# Binding the β-sheet face of superoxide dismutase

The binder covers a sheet of β-strands on Cu-Zn superoxide dismutase from Saccharomycetaceae, where hydrophobic and aromatic side chains lie beside polar and acidic ones. It is a helical minibinder of 86 residues. All structures and binding outcomes here are predicted from modeled complexes, not measured.

Target sequence: MVSAVAYLNGTYNVSGIVHLTQYTEDSPTNITWYLEGNTPNALRGFHIHEFGNTSNHCMAAGGHYNPFKMNHGAPNATVRHVGDLGNVQTDSYGIAEGFILDDEIKLFGANSVLGRTLVIHSGTDDLGLGNNPESLINGNSGPRAACGIINIL

Starting binder: DEEEEERAERLIRMLEMFIASGSPPSDEAFFAVFQLVIRALKSGSKEIMRAFKEILAKILETSRFEDPPLRRIFERMKARLARKLQ

Folding the sequences together gives this model.
């Protein structure tokens, strides 16, 4: 089993923690989060970005982690970036808490997400279903509210 | 789910034993508690939420945190459990 953690911080007073576990290379990855400070009652884009660099308001992390050169999509879509984790739902207090089991995210092998950057956005990911070219690149998710490097535990 | 409940009970007993021994829990144990609290919050079960609120209270009173952000997160999660139990 491999475990990792990302502590997310940024300029939008958004902060929190994401914990990742994967038992074997063939197992789904459990991704569990507790995030505060975002807009109440909203869907907010949640993605793994390619580079382990949080500088320049998380922009140095680059684009979504996309080793197979696919279009952006929902986590349950056949066509998606490896880093495409869709949206997290905030409650009336601006808190997003939850978990997902994902088959594309790996903590083992050449396409491991260890050392890359998790980002939560201040806008909603349209899941590749928007009517513009940006939908297939970043889901029109808007500015990067907070980010953190995925560190092995 | 019966299998998940059994895992939670074993982890609770392990954490109680670590606390009773005076040794700090491992990082693995802290993150396992984090996962279980998130599941407790999503479950809506007041019995489970109450149990984890008490566990978090004990961890916060008796443990040193090498990661200060994790302590703050546990404080927030304990408060959130308390609100849902009212």
């Amino acid at each position: 089993m491999v475990s990792a953690v990302a502590y997310l911080n940024g300029t939008y007073n958004v902060s929190g923690i994401v914990h990742l576990t994967q038992y074997t290379e063939d197992s789904p990855t459990n991704i569990t989060w507790y995030l505060e400070g975002n807009t109440p009652n909203a869907l907010r884009g949640f993605h793994i970005h390619e580079f382990g660099n949080t500088s320049n308001h998380c922009m140095a992390a680059g684009g979504h982690y996309n080793p197979f050169k696919m279009n952006h999509g929902a986590p349950n879509a056949t066509v998606r970036h490896v880093g495409d984790l869709g949206n997290v739902q905030t409650d009336s207090y601006g808190i997003a808490e939850g978990f997902i089991l994902d088959d594309e995210i790996k903590l083992f092998g050449a396409n491991s997400v260890l050392g890359r950057t998790l980002v939560i956005h201040s806008g909603t990911d349209d899941l590749g279903l928007g009517n513009n070219p940006e939908s297939l690149i970043n889901g029109n998710s808007g500015p990067r509210a907070a980010c953190g490097i995925i560190n092995i535990l | 789910d019966e299998e998940e409940e059994e895992r939670a009970e074993r982890l609770i007993r392990m954490l109680e034993m670590f606390i009773a021994s005076g040794s700090p829990p491992s990082d693995e144990a802290f993150f396992a508690v984090f996962q279980l609290v998130i599941r407790a919050l999503k479950s809506g079960s007041k019995e489970i939420m109450r149990a984890f609120k008490e566990i978090l209270a004990k961890i916060l009173e008796t443990s040193r945190f090498e990661d200060p952000p994790l302590r703050r997160i546990f404080e927030r999660m304990k408060a959130r459990l308390a609100r849902k139990l009212q």

The binder's helix 2 lies across target His19, Thr32 and Phe99, while helix 4 runs from target Tyr7 toward Glu97. Each round edits the working design, the best so far, and is judged against it.

## The middle of the sheet and its acidic edge

What is Gln35Ile/Leu41Phe/Leu70Val likely to do to binding? Likely diminish it. In helix 2, Ile35 cannot make glutamine's hydrogen bond to target His19, a plausible cost, and it also loses target Thr32. Phe41 still meets target Glu97, while Val70 gives up faint contacts with target Tyr7 and Ile17.

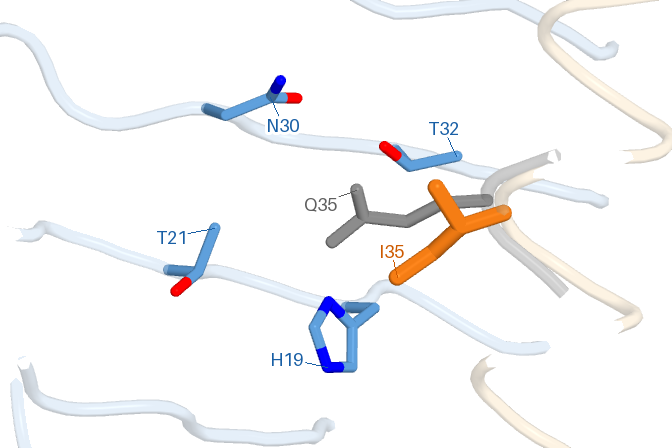
Gln35Ile near target His19 and Thr32, with the old side chain gray, the new one orange and target residues blue. Only one of the repeated predictions is pictured each time, with dashes for its possible hydrogen bonds; the description keeps to bonds found in a majority of the models.

Could Gln35Tyr/Ile38Tyr/Met77Tyr give the binder a tighter hold? No, a far looser hold is predicted, with no reliable placement on the target. Bulky rings may crowd the sheet where Gln35 met target His19, and Ile38 and Met77 met target Tyr34.

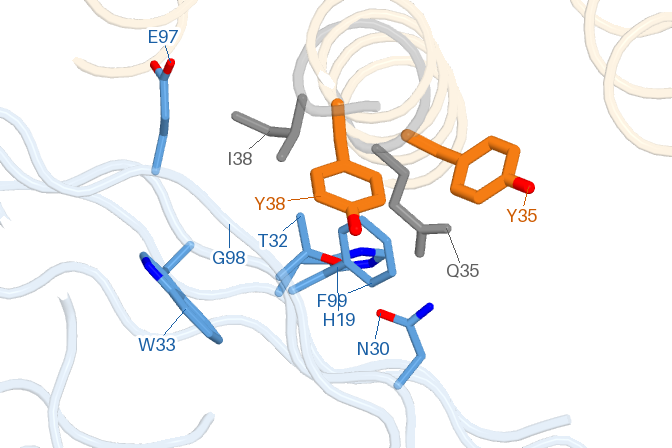
Ile38Tyr and Gln35Tyr overlaid on the earlier pose, near target His19, Thr32 and Phe99.

Is Leu41Ser/Met77Ala a gain-of-affinity change? No, predicted affinity drops sharply, and the binder's position becomes uncertain. Leu41 rested against target Glu97 and Met77 against target Tyr34, surfaces that shorter side chains probably leave uncovered.

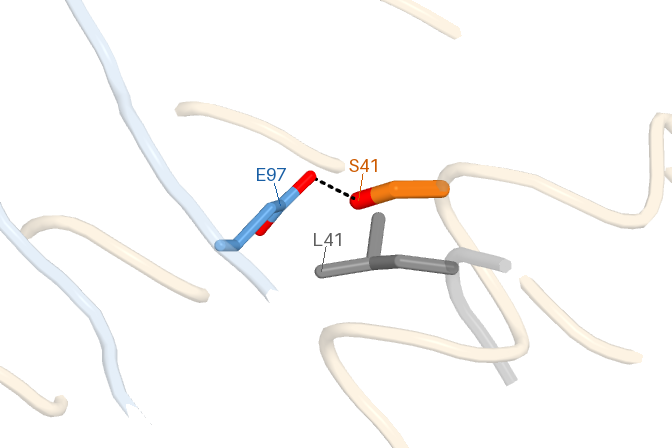
Leu41Ser beside target Glu97.

What is the predicted effect of Arg76Met/Arg80Tyr on binding? Strongly negative, with no dependable complex. In helix 4, Arg76 formed a salt bridge with target Glu36, and Arg80 with target Asp91 and Glu97. Neutral replacements presumably suit this acidic edge less well.

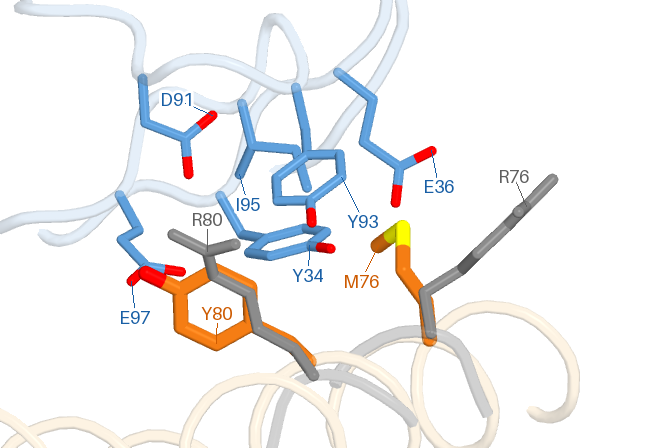
Arg80Tyr and Arg76Met overlaid on the earlier pose, near target Glu36, Asp91 and Glu97.

For binding, is Phe34Tyr/Arg76His an upgrade or a downgrade? A large predicted downgrade, without a trustworthy pose. Binder Phe34 sat centrally among target Ile17, His19, Thr32, Trp33 and Tyr34, where an added hydroxyl may be awkward. Mostly neutral histidine is also a poor salt-bridge partner for target Glu36.

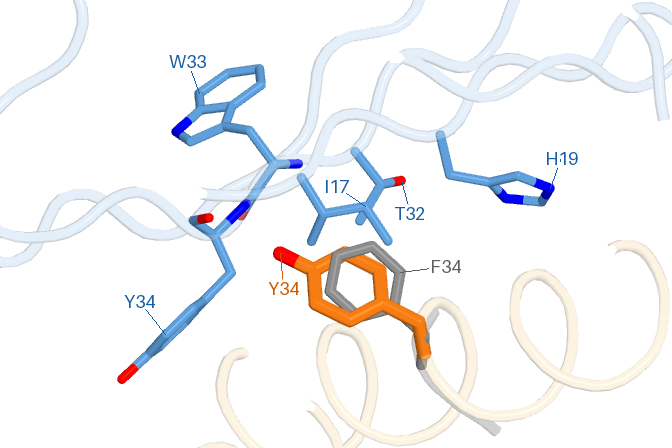
Binder Phe34Tyr overlaid on the earlier pose, among target Ile17, His19 and Tyr34.

## Around target Phe99, Tyr7 and His19

What is Lys42Val/Pro69Leu likely to do to binding? Likely enhance it. Lys42 only grazed target Glu97, whereas Val42 lies against target Phe99. Leu69 keeps proline's contact with target Tyr7, which binder Leu70 now joins, although binder Asp67 loses its hydrogen bond there. Hydrophobic cover for these aromatic rings may explain the gain, and both edits enter the working design.

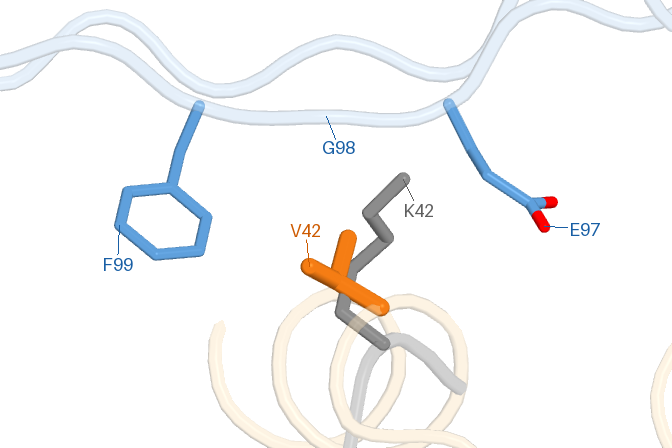
Lys42Val near target Glu97 and Phe99.

Could Phe31Met/Gln35Asp/Phe52Leu tighten the hold? Yes, a tighter hold is expected. Met31 keeps target Val5, His19 and Leu153 but leaves Ile17. Asp35 preserves the hydrogen bond to target His19, and binder Arg39 gains one to target Asn30. Position 52, in helix 3, has no lasting target contact before or after. No edit can be credited alone, and all three are carried forward.

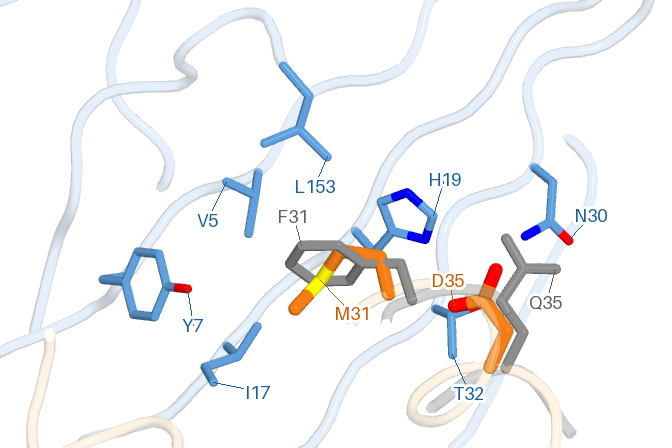
Phe31Met and Gln35Asp near target Val5, His19 and Leu153.

Is Asp35Thr/Ile38Val/Arg76Ser a gain-of-affinity change? No, predicted affinity is about the same. Thr35 still hydrogen-bonds to target His19, and Val38 keeps isoleucine's contacts except target Tyr34. Ser76 trades the salt bridge for hydrogen bonds to target Tyr34 and Glu36, suggesting that charge is not essential here. The working design stays as it is.

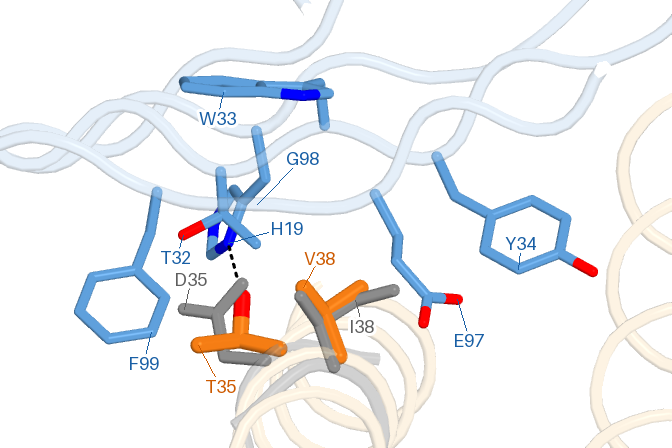
Ile38Val and Asp35Thr near target His19, Thr32 and Tyr34.

## The patch around target Ile17

What is the predicted effect of Phe34Met/Glu54Gly/Ile73Val? Strongly negative, and the binder finds no clear seat. Losing the Phe34 ring and shortening Ile73 probably thins the packing over target Ile17 and Tyr34. Glu54 made no lasting target contact, but glycine could destabilize helix 3.

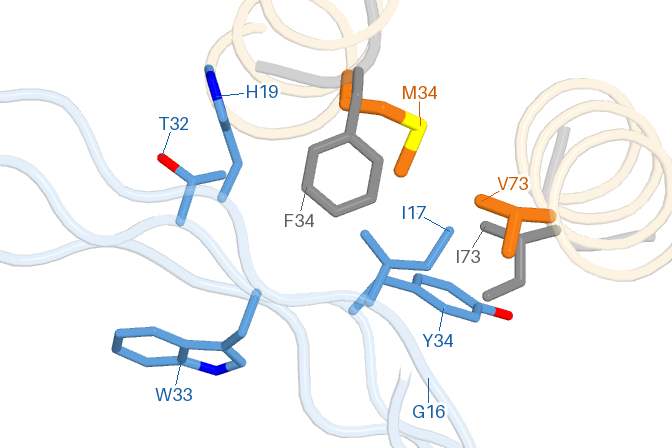
Phe34Met and Ile73Val overlaid on the earlier pose, near target Ile17 and Tyr34.

Is Phe34Tyr/Asp35Glu/Arg39Met an upgrade or a downgrade? A steep predicted downgrade, with the pose left in doubt. Besides adding a central hydroxyl, it lengthens the partner of target His19 and removes the group that hydrogen-bonded to target Asn30. Any of these could be responsible.

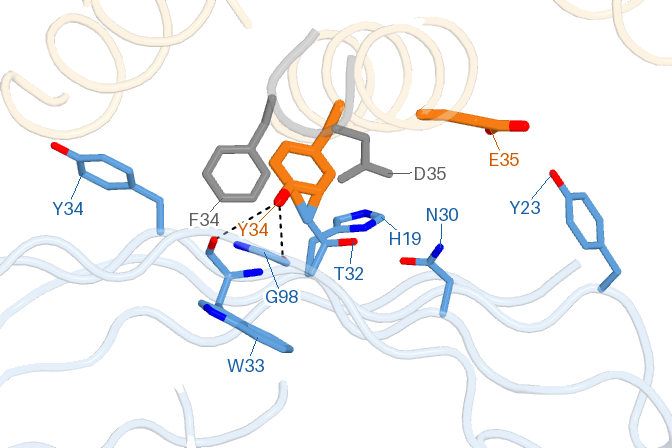
Binder Phe34Tyr and Asp35Glu near target His19, Asn30 and Thr32.

What is Phe34Tyr/Arg72Ser/Arg76Lys likely to do to binding? Likely diminish it. The new tyrosine hydrogen-bonds to the backbone of target Ile17, Thr32 and Tyr34, so it can fit. Lys76 retains the salt bridge to target Glu36. Ser72, however, loses arginine's links to target Ser15 and Glu36, which may account for the decline.

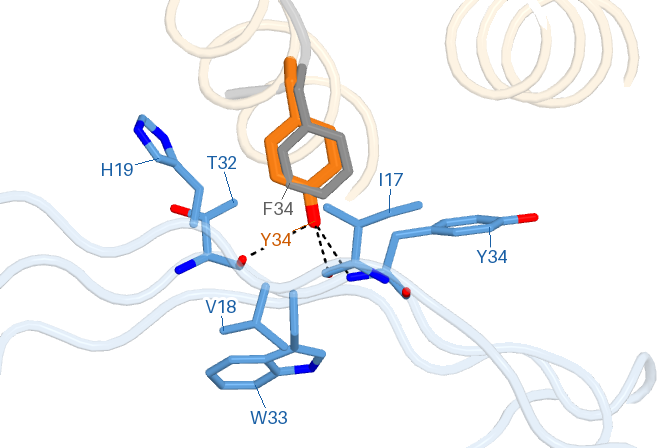
Binder Phe34Tyr among target Ile17, Thr32 and Tyr34.

Could Leu69Phe/Leu70Tyr/Arg72Lys tighten the hold? No, a looser hold is predicted. Phe69 keeps target Tyr7 and reaches Ile17 but leaves Ser15 and Gly16. Tyr70 exchanges target Ile17 for a hydrogen bond to Tyr7. Lys72 holds neither target Ser15 nor Glu36, and the new contacts apparently fail to compensate.

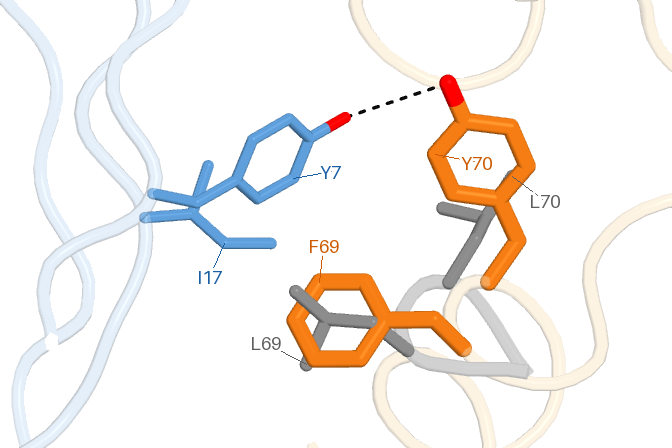
Leu69Phe and Leu70Tyr near target Tyr7 and Ile17, with the old binder overlaid on the new pose.

Is Phe34Val/Ile73Leu/Met77Tyr a gain-of-affinity change? No, computed affinity falls steeply, and no convincing complex emerges. All three original residues touched target Tyr34. Valine probably underfills the central site, while leucine and tyrosine reshape the packing beside it.

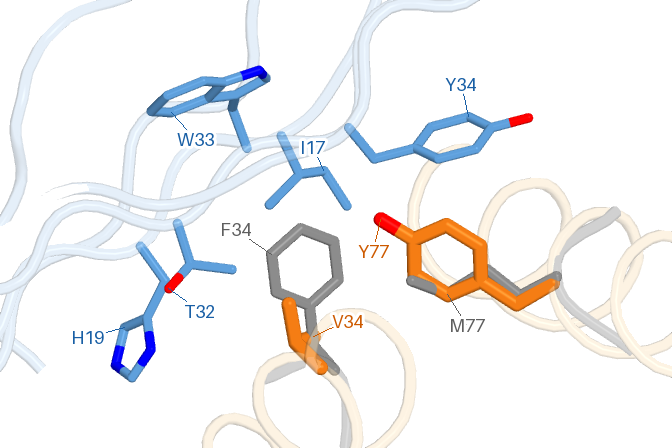
Phe34Val and Met77Tyr overlaid on the earlier pose, near target Ile17 and Tyr34.

## Target Glu97 and the flanks of the site

What is the predicted effect of Asp27Met/Leu41His/Met77Trp? Strongly negative. Met27 firms up a faint contact with target Leu153, and His41 adds a hydrogen bond to target Glu97. Yet Trp77 only skims target Tyr34, and binder Arg72 loses its bond to target Ser15. A poorly fitting tryptophan may outweigh the additions, though the contacts hardly explain so large a drop.

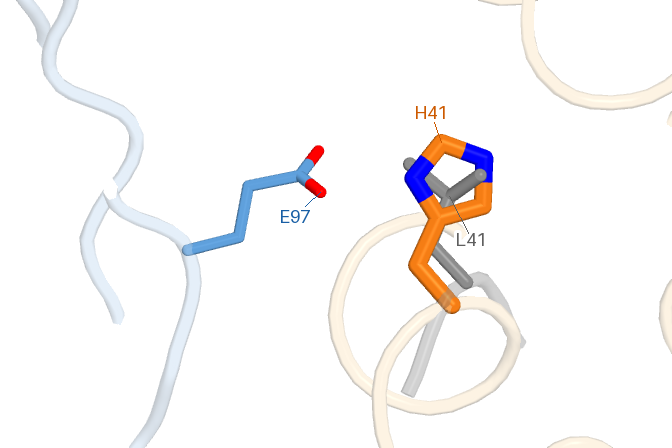
Leu41His beside target Glu97.

Is Asp35Trp/Leu41Gly/Leu70Ile an upgrade or a downgrade? A major predicted downgrade. Trp35 loses the hydrogen bond to target His19 and merely brushes the sheet, suggesting that bulk cannot replace a polar partner. Gly41 has no side chain to reach target Glu97, and Ile70 moves from target Ile17 to Tyr7.

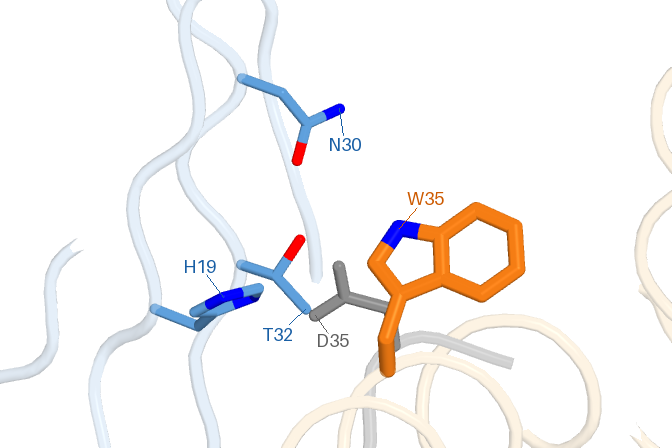
Asp35Trp near target His19, Asn30 and Thr32.

What is Glu28Ala/Arg80Val likely to do to binding? Likely diminish it. Glu28 had only a glancing contact with target Leu153, which alanine drops. The likelier cause is Val80, which is short, uncharged and unable to form arginine's salt bridges with target Asp91 and Glu97.

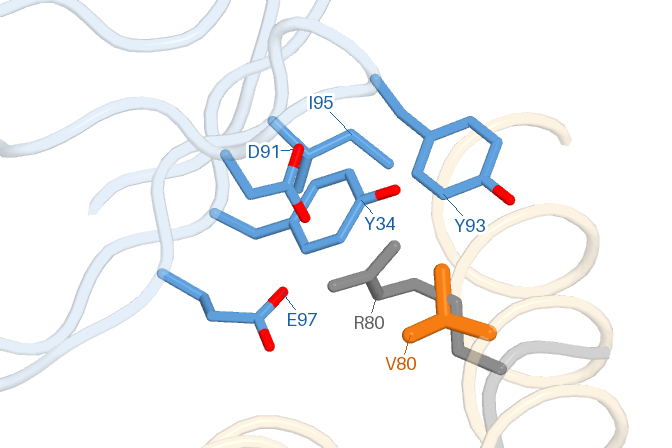
Arg80Val near target Asp91, Ile95 and Glu97.

Could Ile38Pro/Leu70Phe/Arg72Lys tighten the hold? No, the modeled hold is looser, and the binder shifts. Pro38 gives up most of isoleucine's packing and may distort helix 2, where Met31 loses target Val5 and Leu153. Phe70 keeps target Ile17, and Lys72 keeps the salt bridge to target Glu36 but loses Ser15.

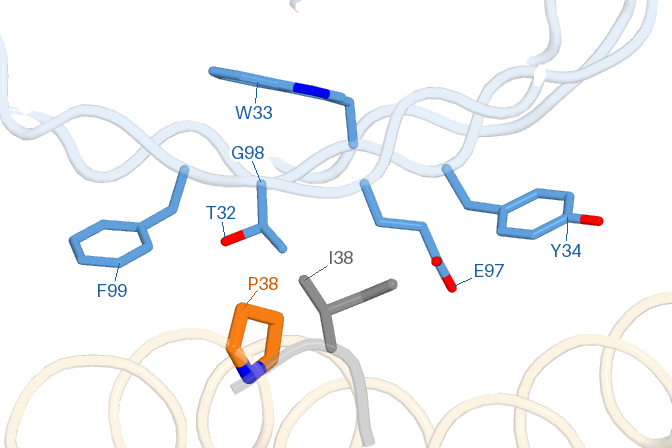
Ile38Pro near target Thr32, Tyr34 and Phe99.

Is Met31Ile/Leu41Lys/Met77Ile a gain-of-affinity change? No, predicted affinity is much lower, and the placement is unreliable. Branched isoleucines may not match methionine's reach toward target Val5 and Tyr34. Lys41 could in principle pair with target Glu97, but no benefit shows in this combination.

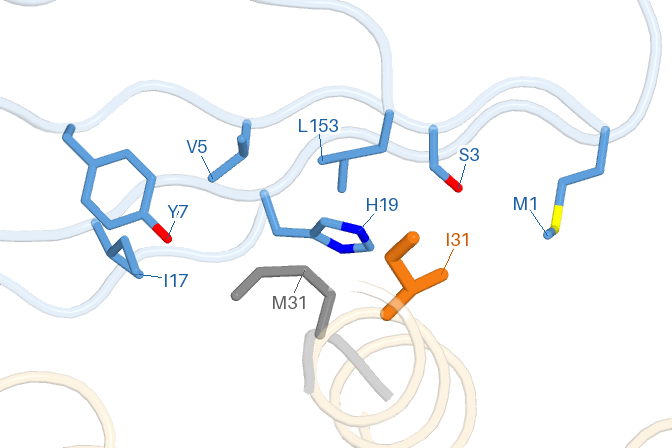
Met31Ile near target Val5, His19 and Leu153.

What is the predicted effect of Arg39Gly/Val42Asp/Arg80Pro? Strongly negative, with no settled pose. Arg39 and Val42 both covered target Phe99, a job ill suited to glycine or charged aspartate. Pro80 cannot form salt bridges with target Asp91 and Glu97, and may kink helix 4.

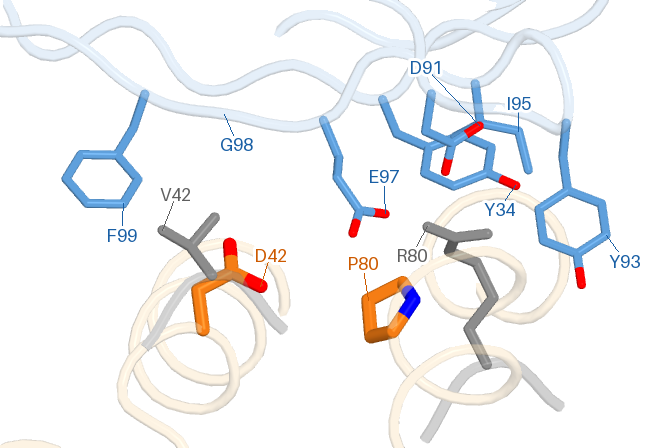
Arg80Pro and Val42Asp overlaid on the earlier pose, near target Asp91, Glu97 and Phe99.

## What this target wants from a binder

The best design carries Phe31Met/Gln35Asp/Lys42Val/Phe52Leu/Pro69Leu. It is predicted to bind far better than the starting binder, with a confidently modeled interface.

Final binder: DEEEEERAERLIRMLEMFIASGSPPSDEAFMAVFDLVIRALVSGSKEIMRALKEILAKILETSRFEDPLLRRIFERMKARLARKLQ

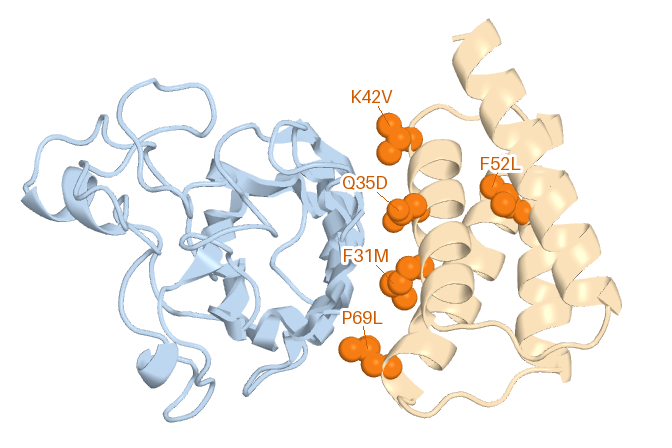
The final complex, with the target pale blue, the binder pale orange and side chains changed from the start as orange spheres.

Because edits came in groups, preferences at single positions remain inferences. The predictions favor a hydrophobic center, with binder Phe34, Ile38, Ile73 and Met77 over the patch formed by target Ile17, Thr32 and Tyr34. Around it they favor medium-sized nonpolar side chains: Met31 by target Val5 and Leu153, Leu41 against Glu97, Val42 on Phe99, Leu69 on Tyr7 and Leu70 on Ile17.

Among polar positions, they favor a compact hydrogen-bonding residue such as aspartate at binder position 35, facing target His19. They also favor binder Arg39 for target Asn30, Arg72 for Ser15 and Glu36, and Arg80 for Asp91 and Glu97. Binder Arg76 pairs with target Glu36 too, though serine there is tolerated alongside Thr35 and Val38.

The predictions argue against replacing binder Phe34, putting large rings at binder positions 35, 38 or 77, shrinking Leu41 or Met77, removing the charge at position 80, and introducing proline or glycine into the contacting helices.